Researcher: An arginine stands out near the end of the target chain, just past a strand rich in valine and leucine. The target is a universal stress protein from Burkholderiales, possibly one domain of it, and the binder is a 63-residue miniprotein.

Target sequence: MFEHILVPIDGSSTARQAIDKTLVIAEKFKSTVTLIYVIDPYAFTGVGTDFSYGQAEYLSAATAEAEGAISAATRIFEEHAIPVKGSVVEGPTVYRSILDTAEAINADLVIMGSHGRRGLEKLVLGSVTAQVLSHAHLSVLVVRD

Starting binder: EEEEEEEEEEIEGVTIIFYPDYLKIPLSDDDYLMAKLDDDDPYFKGLLEELVAAAKALKEAAQ

The predicted pose of the binder on its target:
Amino acid sequence: MFEHILVPIDGSSTARQAIDKTLVIAEKFKSTVTLIYVIDPYAFTGVGTDFSYGQAEYLSAATAEAEGAISAATRIFEEHAIPVKGSVVEGPTVYRSILDTAEAINADLVIMGSHGRRGLEKLVLGSVTAQVLSHAHLSVLVVRD
Amino acid sequence: EEEEEEEEEEIEGVTIIFYPDYLKIPLSDDDYLMAKLDDDDPYFKGLLEELVAAAKALKEAAQ
Repeated sequence: MFEHILVPIDGSSTARQAIDKTLVIAEKFKSTVTLIYVIDPYAFTGVGTDFSYGQAEYLSAATAEAEGAISAATRIFEEHAIPVKGSVVEGPTVYRSILDTAEAINADLVIMGSHGRRGLEKLVLGSVTAQVLSHAHLSVLVVRD
Repeated sequence: EEEEEEEEEEIEGVTIIFYPDYLKIPLSDDDYLMAKLDDDDPYFKGLLEELVAAAKALKEAAQ
């Protein structure tokens, strides 16, 4: 029984598709939903100042974007009366942060996007999704964007 | 090139493709459910039933 669903959100167009599939599953199985937005603190490459004012500005903007995405998704689940909570986390290894969160909440299912390109007739998994699939010990629903 | 045999089974109208280390359940379009095969997991049969139920719910919602 899928009691706890983890939905990683990365600000891509896949997020809405993943939310829609999560709604179906959560309503059917009466699941609780946890949303996370993982920020890679090392994605900023301006290391010359070390301080990192560039780093702080990057993290501030990324955090604001993440909080907005989490808030919008949370509202959708709340409108469907699905128990939901969301958070923004920093993790230098995104797939590891996803899997560590899944373990911490005892999740039964991860729902995430594939980053495929429809027009190319070929499904190319994003590196995060591929790493999650390679290391997961729970079910994963992969949603095409 | 190794054995690339994949086995298809159908349970309650849901197609399941078994690979050596995982199973895949194709859904509408290019969406799919995937789970690792763990022969040592005593709950694997119950997991398969739950995956089929989830696939059916998603298929019904896509109509």

How do they meet?

Modeller: Every structure and outcome here is computed, and none is measured in a laboratory. The binder's fourth strand pairs with the target's strand at Val140 and Val142, while binder Asp30 and Asp31 form salt bridges with target Arg144 and Lys21. The binder's helix lies across target Phe2, Val24, Ile25 and Phe29.

Researcher: The first step combines K36M and A57Y. Binder Lys36 grazes target Leu133, Ser134 and Ala136, and binder Ala57 rests against target Lys28. Is the pair likely to strengthen binding?

Modeller: No, it is predicted to weaken it. The variant has no reliable placement on the target. A tyrosine may crowd the helix contact, but the two substitutions cannot be separated. The start remains the working design.

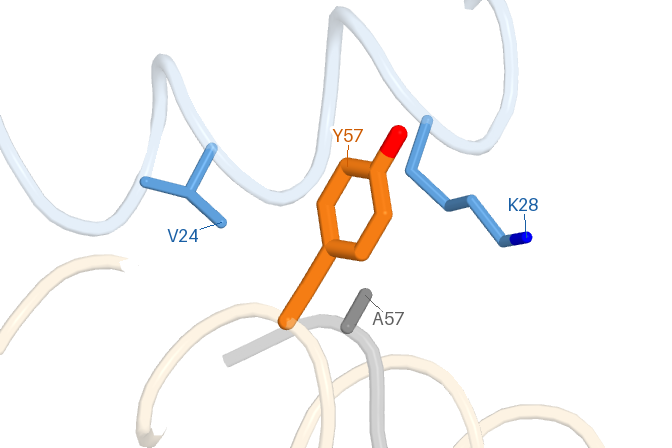
A57Y beside target Val24 and Lys28, with the old side chain gray, the new one orange and target residues blue. The close-ups each come from a single predicted structure, whose polar contacts are dashed; a bond that most other predictions lack is treated as absent in the text.

Researcher: Judge Y32K with L51V. Binder Tyr32 touches target Val142 and shares a backbone hydrogen bond with it, and binder Leu51 touches target Phe2. Does binding drop?

Modeller: Yes, predicted binding drops, and both are set aside. Again the binding mode is uncertain. Trading a ring for a charge and shortening a leucine could each cost hydrophobic contact.

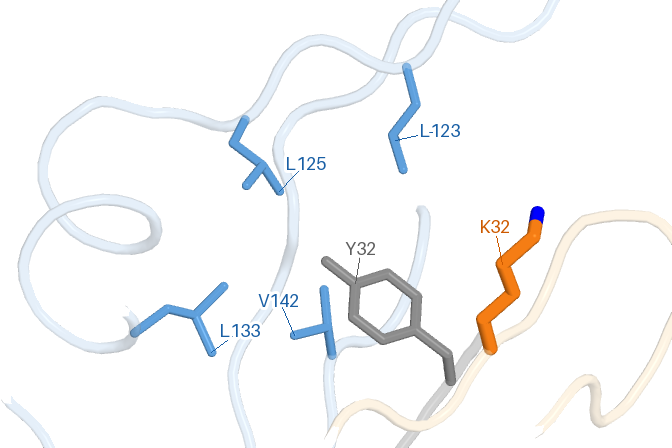
Y32K laid onto the earlier design's pose, with target Leu123, Leu125, Leu133 and Val142.

Researcher: Is K36P a gain or a loss? That lysine has only its glancing contacts around target Leu133 to Ala136.

Modeller: A large predicted gain, and it becomes the working design. Pro36 nestles against target His137 and Leu138. Its compact ring seems to suit this loop better than a long charged chain, and it may also stiffen the end of the binder's strand.

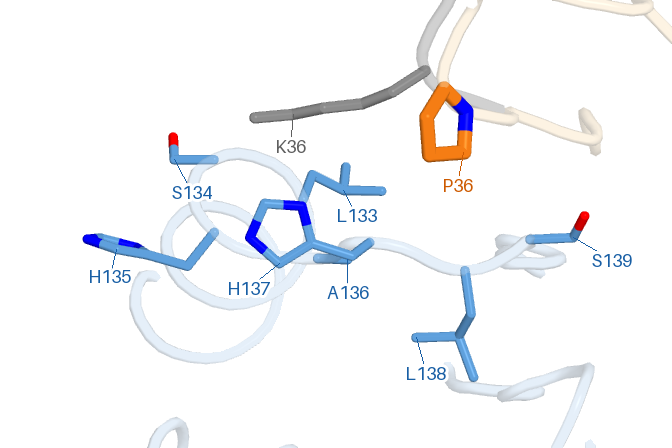
K36P beside target residues Leu133 to Ser139, including His137 and Leu138.

Researcher: Identify the impact of A54Y with A61Y. In the binder's helix, Ala54 meets target Phe2 and Phe29, and Ala61 meets target Val24.

Modeller: Predicted binding strength decreases sharply, so the alanines stay. No dependable pose emerges. Alanines let a helix approach closely, and one or both tyrosines may be too bulky for the gap.

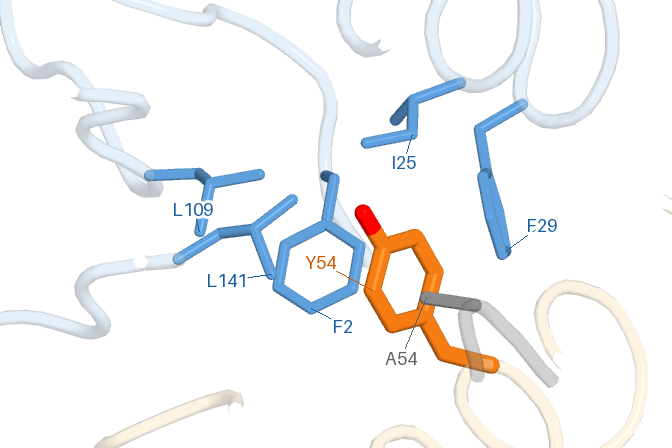
A54Y among target Phe2, Ile25, Phe29, Leu109 and Leu141.

Researcher: Tell me whether Y32F with L33F helps or harms. Binder Tyr32 lies against target Val142, and binder Leu33 against target Leu141.

Modeller: The pair is predicted to help, and both join the working design. Phe32 keeps the Val142 contact and backbone bond and adds target Leu133. Phe33 reaches target Leu109 as well as Leu141. The helix loses two contacts, Ala53 with target Phe29 and Ala54 with target Phe2. Nonpolar rings plausibly cover the greasy surfaces on both faces of the strand, though neither substitution can take the credit alone.

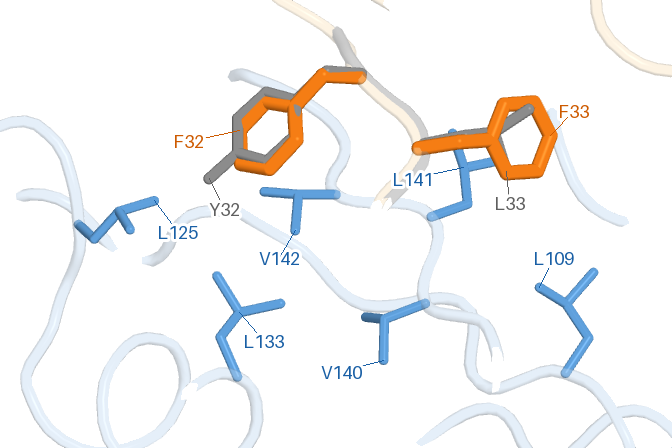
Y32F and L33F with target Leu109, Leu125, Leu133, Val140, Leu141 and Val142.

Researcher: Binder Met34 touches target Leu133 and forms a backbone hydrogen bond with target Val140. Is M34F likely to strengthen binding?

Modeller: No, it is predicted to be about neutral, so Met34 stays. Phe34 keeps both interactions and also leans on Val140, and the two lost helix contacts return. Either hydrophobic side chain apparently serves here.

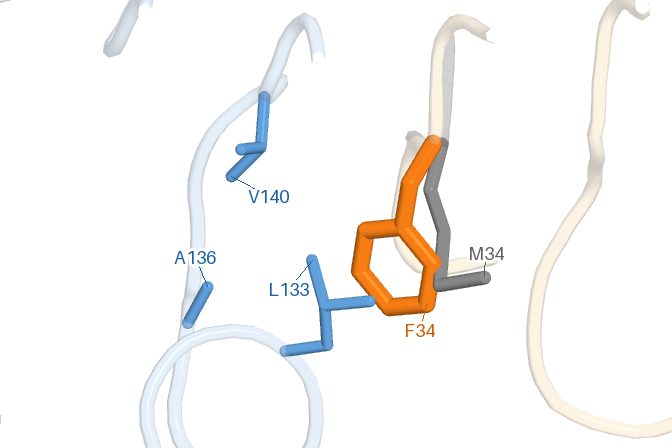
M34F near target Leu133, Ala136 and Val140.

Researcher: Judge D31V. Binder Asp31 forms the salt bridge with target Lys21, touches target Val143 and hydrogen-bonds to the backbone of target Arg144. Does binding drop?

Modeller: Yes, it is expected to drop, and Asp31 is retained. Val31 only brushes target Lys21 and Leu141 to Val143. Binder Asp30 gains a backbone bond with Arg144, and Ala53 regains target Phe29, but these seem not to compensate. Valine suits strands in general, yet cannot replace a carboxylate's polar interactions.

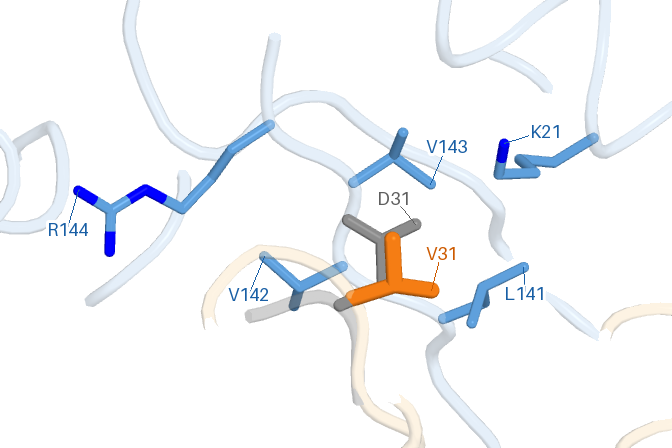
D31V with target Lys21, Leu141, Val142, Val143 and Arg144.

Researcher: Binder Asp30, in the adjoining loop, lies against target Arg144 and forms a salt bridge with it. Is D30I a gain or a loss?

Modeller: A wash in the predictions, and the working design is unchanged. Ile30 gives up the salt bridge but touches Arg144 and target Leu123. The new hydrophobic contact may offset the loss, or the bridge may contribute little.

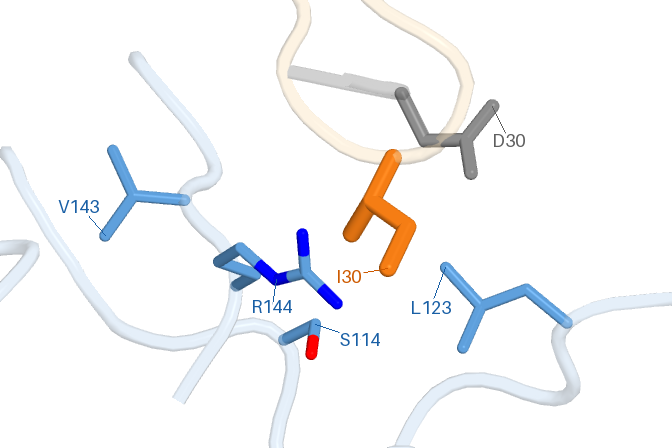
D30I near target Ser114, Leu123, Val143 and Arg144.

Researcher: Identify the impact of F32N. Binder Phe32 covers target Leu133 and Val142, besides making its backbone bond.

Modeller: Computed binding strength decreases greatly, so Phe32 stays. Asn32 keeps the backbone bond with Val142 but loses both side-chain contacts, while binder Ala53 regains target Phe29. A small polar group probably leaves the hydrophobic patch uncovered.

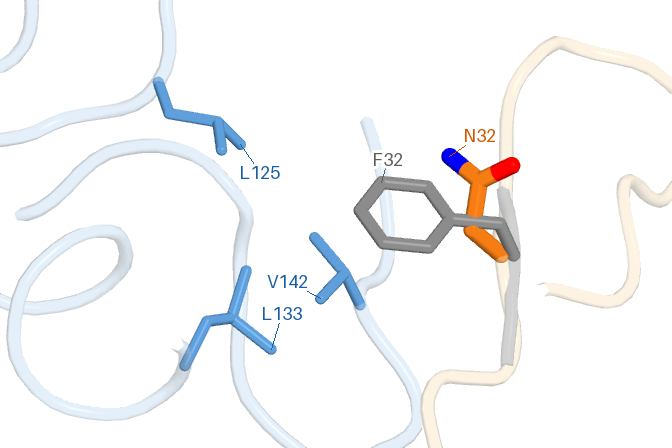
F32N facing target Leu125, Leu133 and Val142.

Researcher: Does F32S, replacing the same ring over target Leu133 and Val142, help or harm?

Modeller: It harms predicted binding badly and is discarded. Ser32 also keeps only the backbone bond. Binder Phe33 picks up target Ile25, and Ala53 and Ala54 recover their lost contacts, without rescuing the design. Strand pairing alone seems insufficient at this position.

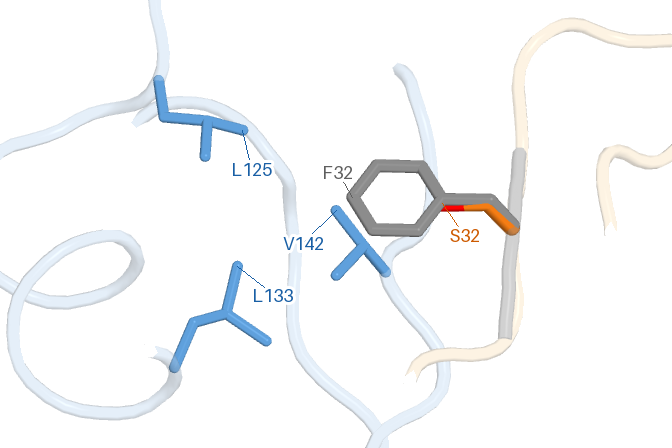
F32S facing target Leu125, Leu133 and Val142.

Researcher: Binder Asp30 has its salt bridge to target Arg144, and binder Pro36 sits against target His137 and Leu138. Is D30N with P36K likely to strengthen binding?

Modeller: No, it is predicted to weaken it considerably, and neither is kept. Asn30 touches Arg144 without the bridge, and Lys36 merely skims target Ala136 and His137. Losing the proline is the likelier cause, since this reverses an earlier large gain, whereas isoleucine at position 30 shows the charge can be spared.

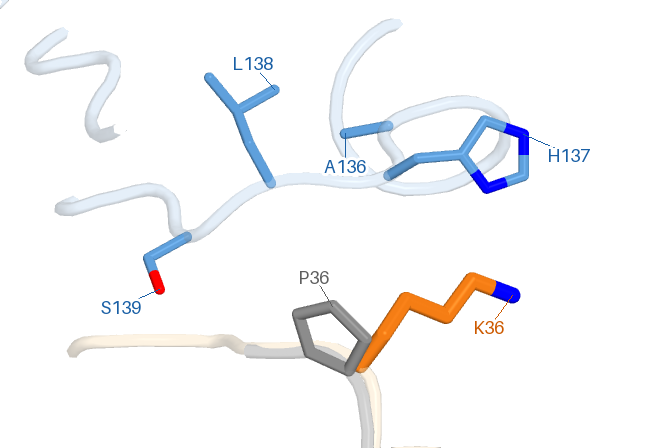
P36K beside target Ala136, His137, Leu138 and Ser139.

Researcher: Judge E3D with M34F. Binder Glu3, in a loop, has no consistent target contact, while binder Met34 has target Leu133 and its backbone bond to Val140. Does binding drop?

Modeller: No, predicted binding holds steady, and the working design stands. Asp3 makes no lasting contact either, and Phe34 again touches Leu133 and Val140 with the bond intact. That agrees with M34F alone.

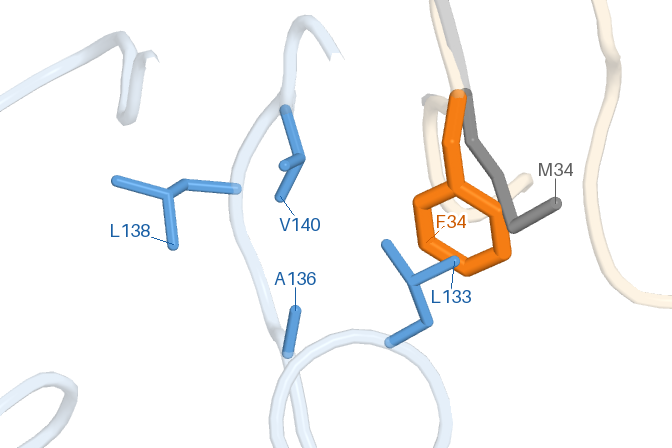
M34F with target Leu133, Ala136, Leu138 and Val140.

Researcher: Is D21E with A54I a gain or a loss? Binder Asp21 is a loop residue with no regular target contact, and binder Ala54 touches target Phe29.

Modeller: A large predicted loss, so both are dropped. Glu21 still finds no steady partner, while Ile54 touches target Phe2, Ile25 and Phe29. Those extra contacts do not explain the loss, although a branched side chain might wedge the helix out of position.

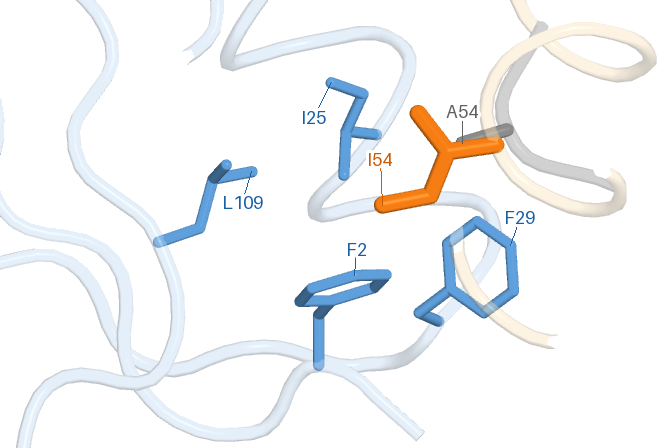
A54I among target Phe2, Ile25, Phe29 and Leu109.

Researcher: Identify the impact of E50P with L58Y. In the binder's helix, Glu50 meets target Met1, Phe2 and Phe29, and Leu58 meets target Lys21, Val24, Ile25 and Leu141.

Modeller: Modelled binding strength decreases, and neither is adopted. Pro50 loses Phe29, Tyr58 retains only Lys21, and binder Asp31 loses its salt bridge, although Ala53 and Ala54 recover their contacts. Tyrosine may fit poorly in leucine's hydrophobic niche, and proline can disturb a helix, so either could be responsible.

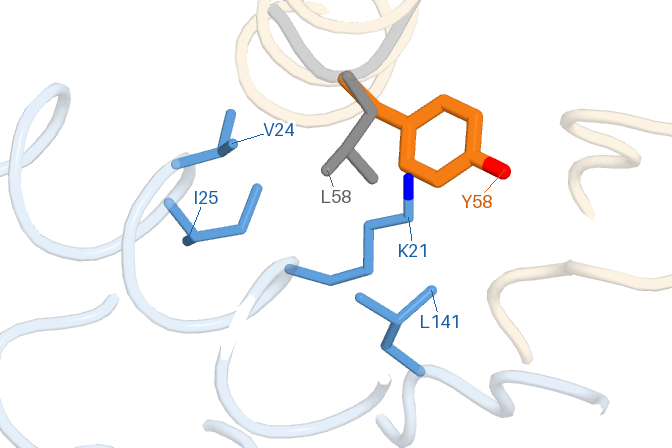
L58Y with target Lys21, Val24, Ile25 and Leu141.

Researcher: Tell me whether A54I alone, replacing the binder alanine against target Phe29, helps or harms.

Modeller: It greatly harms predicted binding, so Ala54 stays. Ile54 again touches target Phe2, Ile25 and Phe29, but binder Leu58 loses target Leu141. This substitution is enough to account for the loss seen with D21E. Together with the tyrosine variant, it suggests that extra bulk here keeps the helix from seating well.

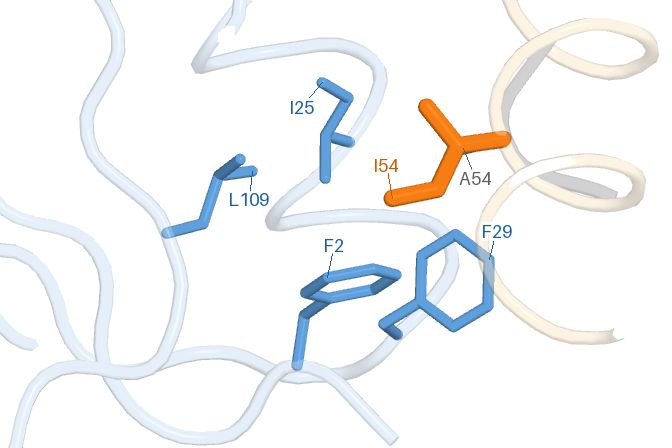
A54I alone, with target Phe2, Ile25, Phe29 and Leu109.

Researcher: Binder Met34 has its contacts with target Leu133 and Val140, and binder Ala62, near the helix's end, has no stable target contact. Is M34F with A62L likely to strengthen binding?

Modeller: Yes, predicted binding improves, and both are carried forward. Leu62 settles against target Lys21, Val24 and Ile25, while Phe34 touches Leu133 and Val142 and keeps its backbone bond. The pose shifts. Binder Asp30 trades its close fit against target Arg144 for a backbone bond with it, and Phe32 now touches that arginine. Asp31 lies closer against Lys21 but loses Val143 and its bond to Arg144. Because M34F is neutral alone, the leucine probably drives the gain by extending the helix's hydrophobic face, though the two may cooperate.

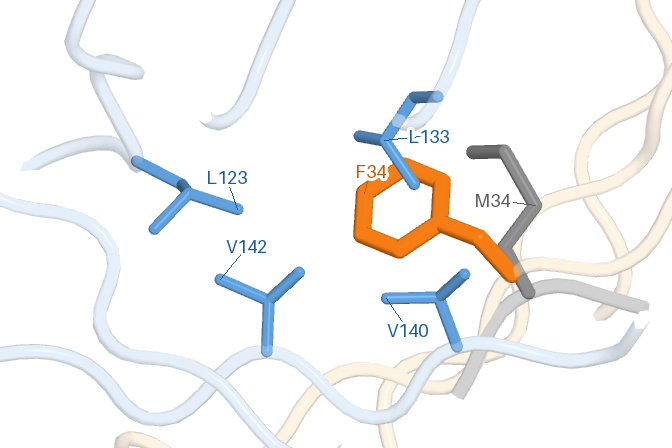
M34F with target Leu123, Leu133, Val140 and Val142.

Researcher: Which design is best overall?

Modeller: That one, carrying Y32F, L33F, M34F, K36P and A62L. Its interface is confidently modelled, and its predicted binding is far better than the start's.

Final binder: EEEEEEEEEEIEGVTIIFYPDYLKIPLSDDDFFFAPLDDDDPYFKGLLEELVAAAKALKEALQ

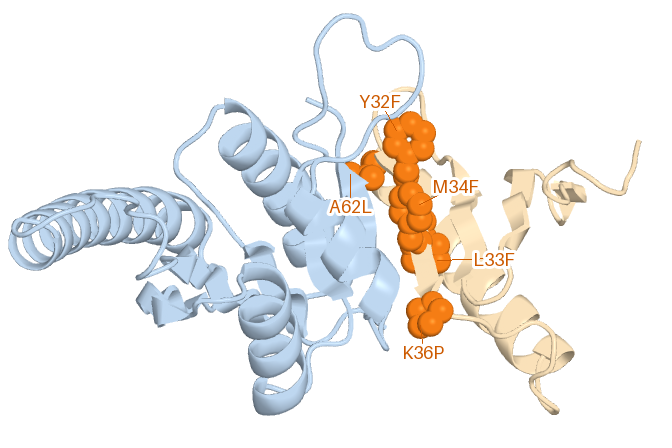
The final complex, with the target pale blue, the binder pale orange and side chains that differ from the start as orange spheres.

Researcher: What does this target want from a binder?

Modeller: The predictions favor a strand paired with target Val140 and Val142 and dressed with hydrophobic side chains. Binder position 32 does best with phenylalanine, which in the final pose lies against target Leu123 and Arg144. Position 34 accepts methionine or phenylalanine over target Leu133. Phe33, which ends up beside target Ser139, is supported only as part of a pair. Aspartate is favored at 31, opposite target Lys21, and proline at 36, against target His137 and Leu138. Position 30 is more forgiving.

On the helix, the predictions favor alanine at 54, beside target Phe2, and leucines at 58 and 62 around target Ile25. They argue against small polar residues at 32, valine at 31, lysine at 36 and bulk at 54. Tyrosines at 57, 58 and 61 also look risky, though each appears only alongside another substitution.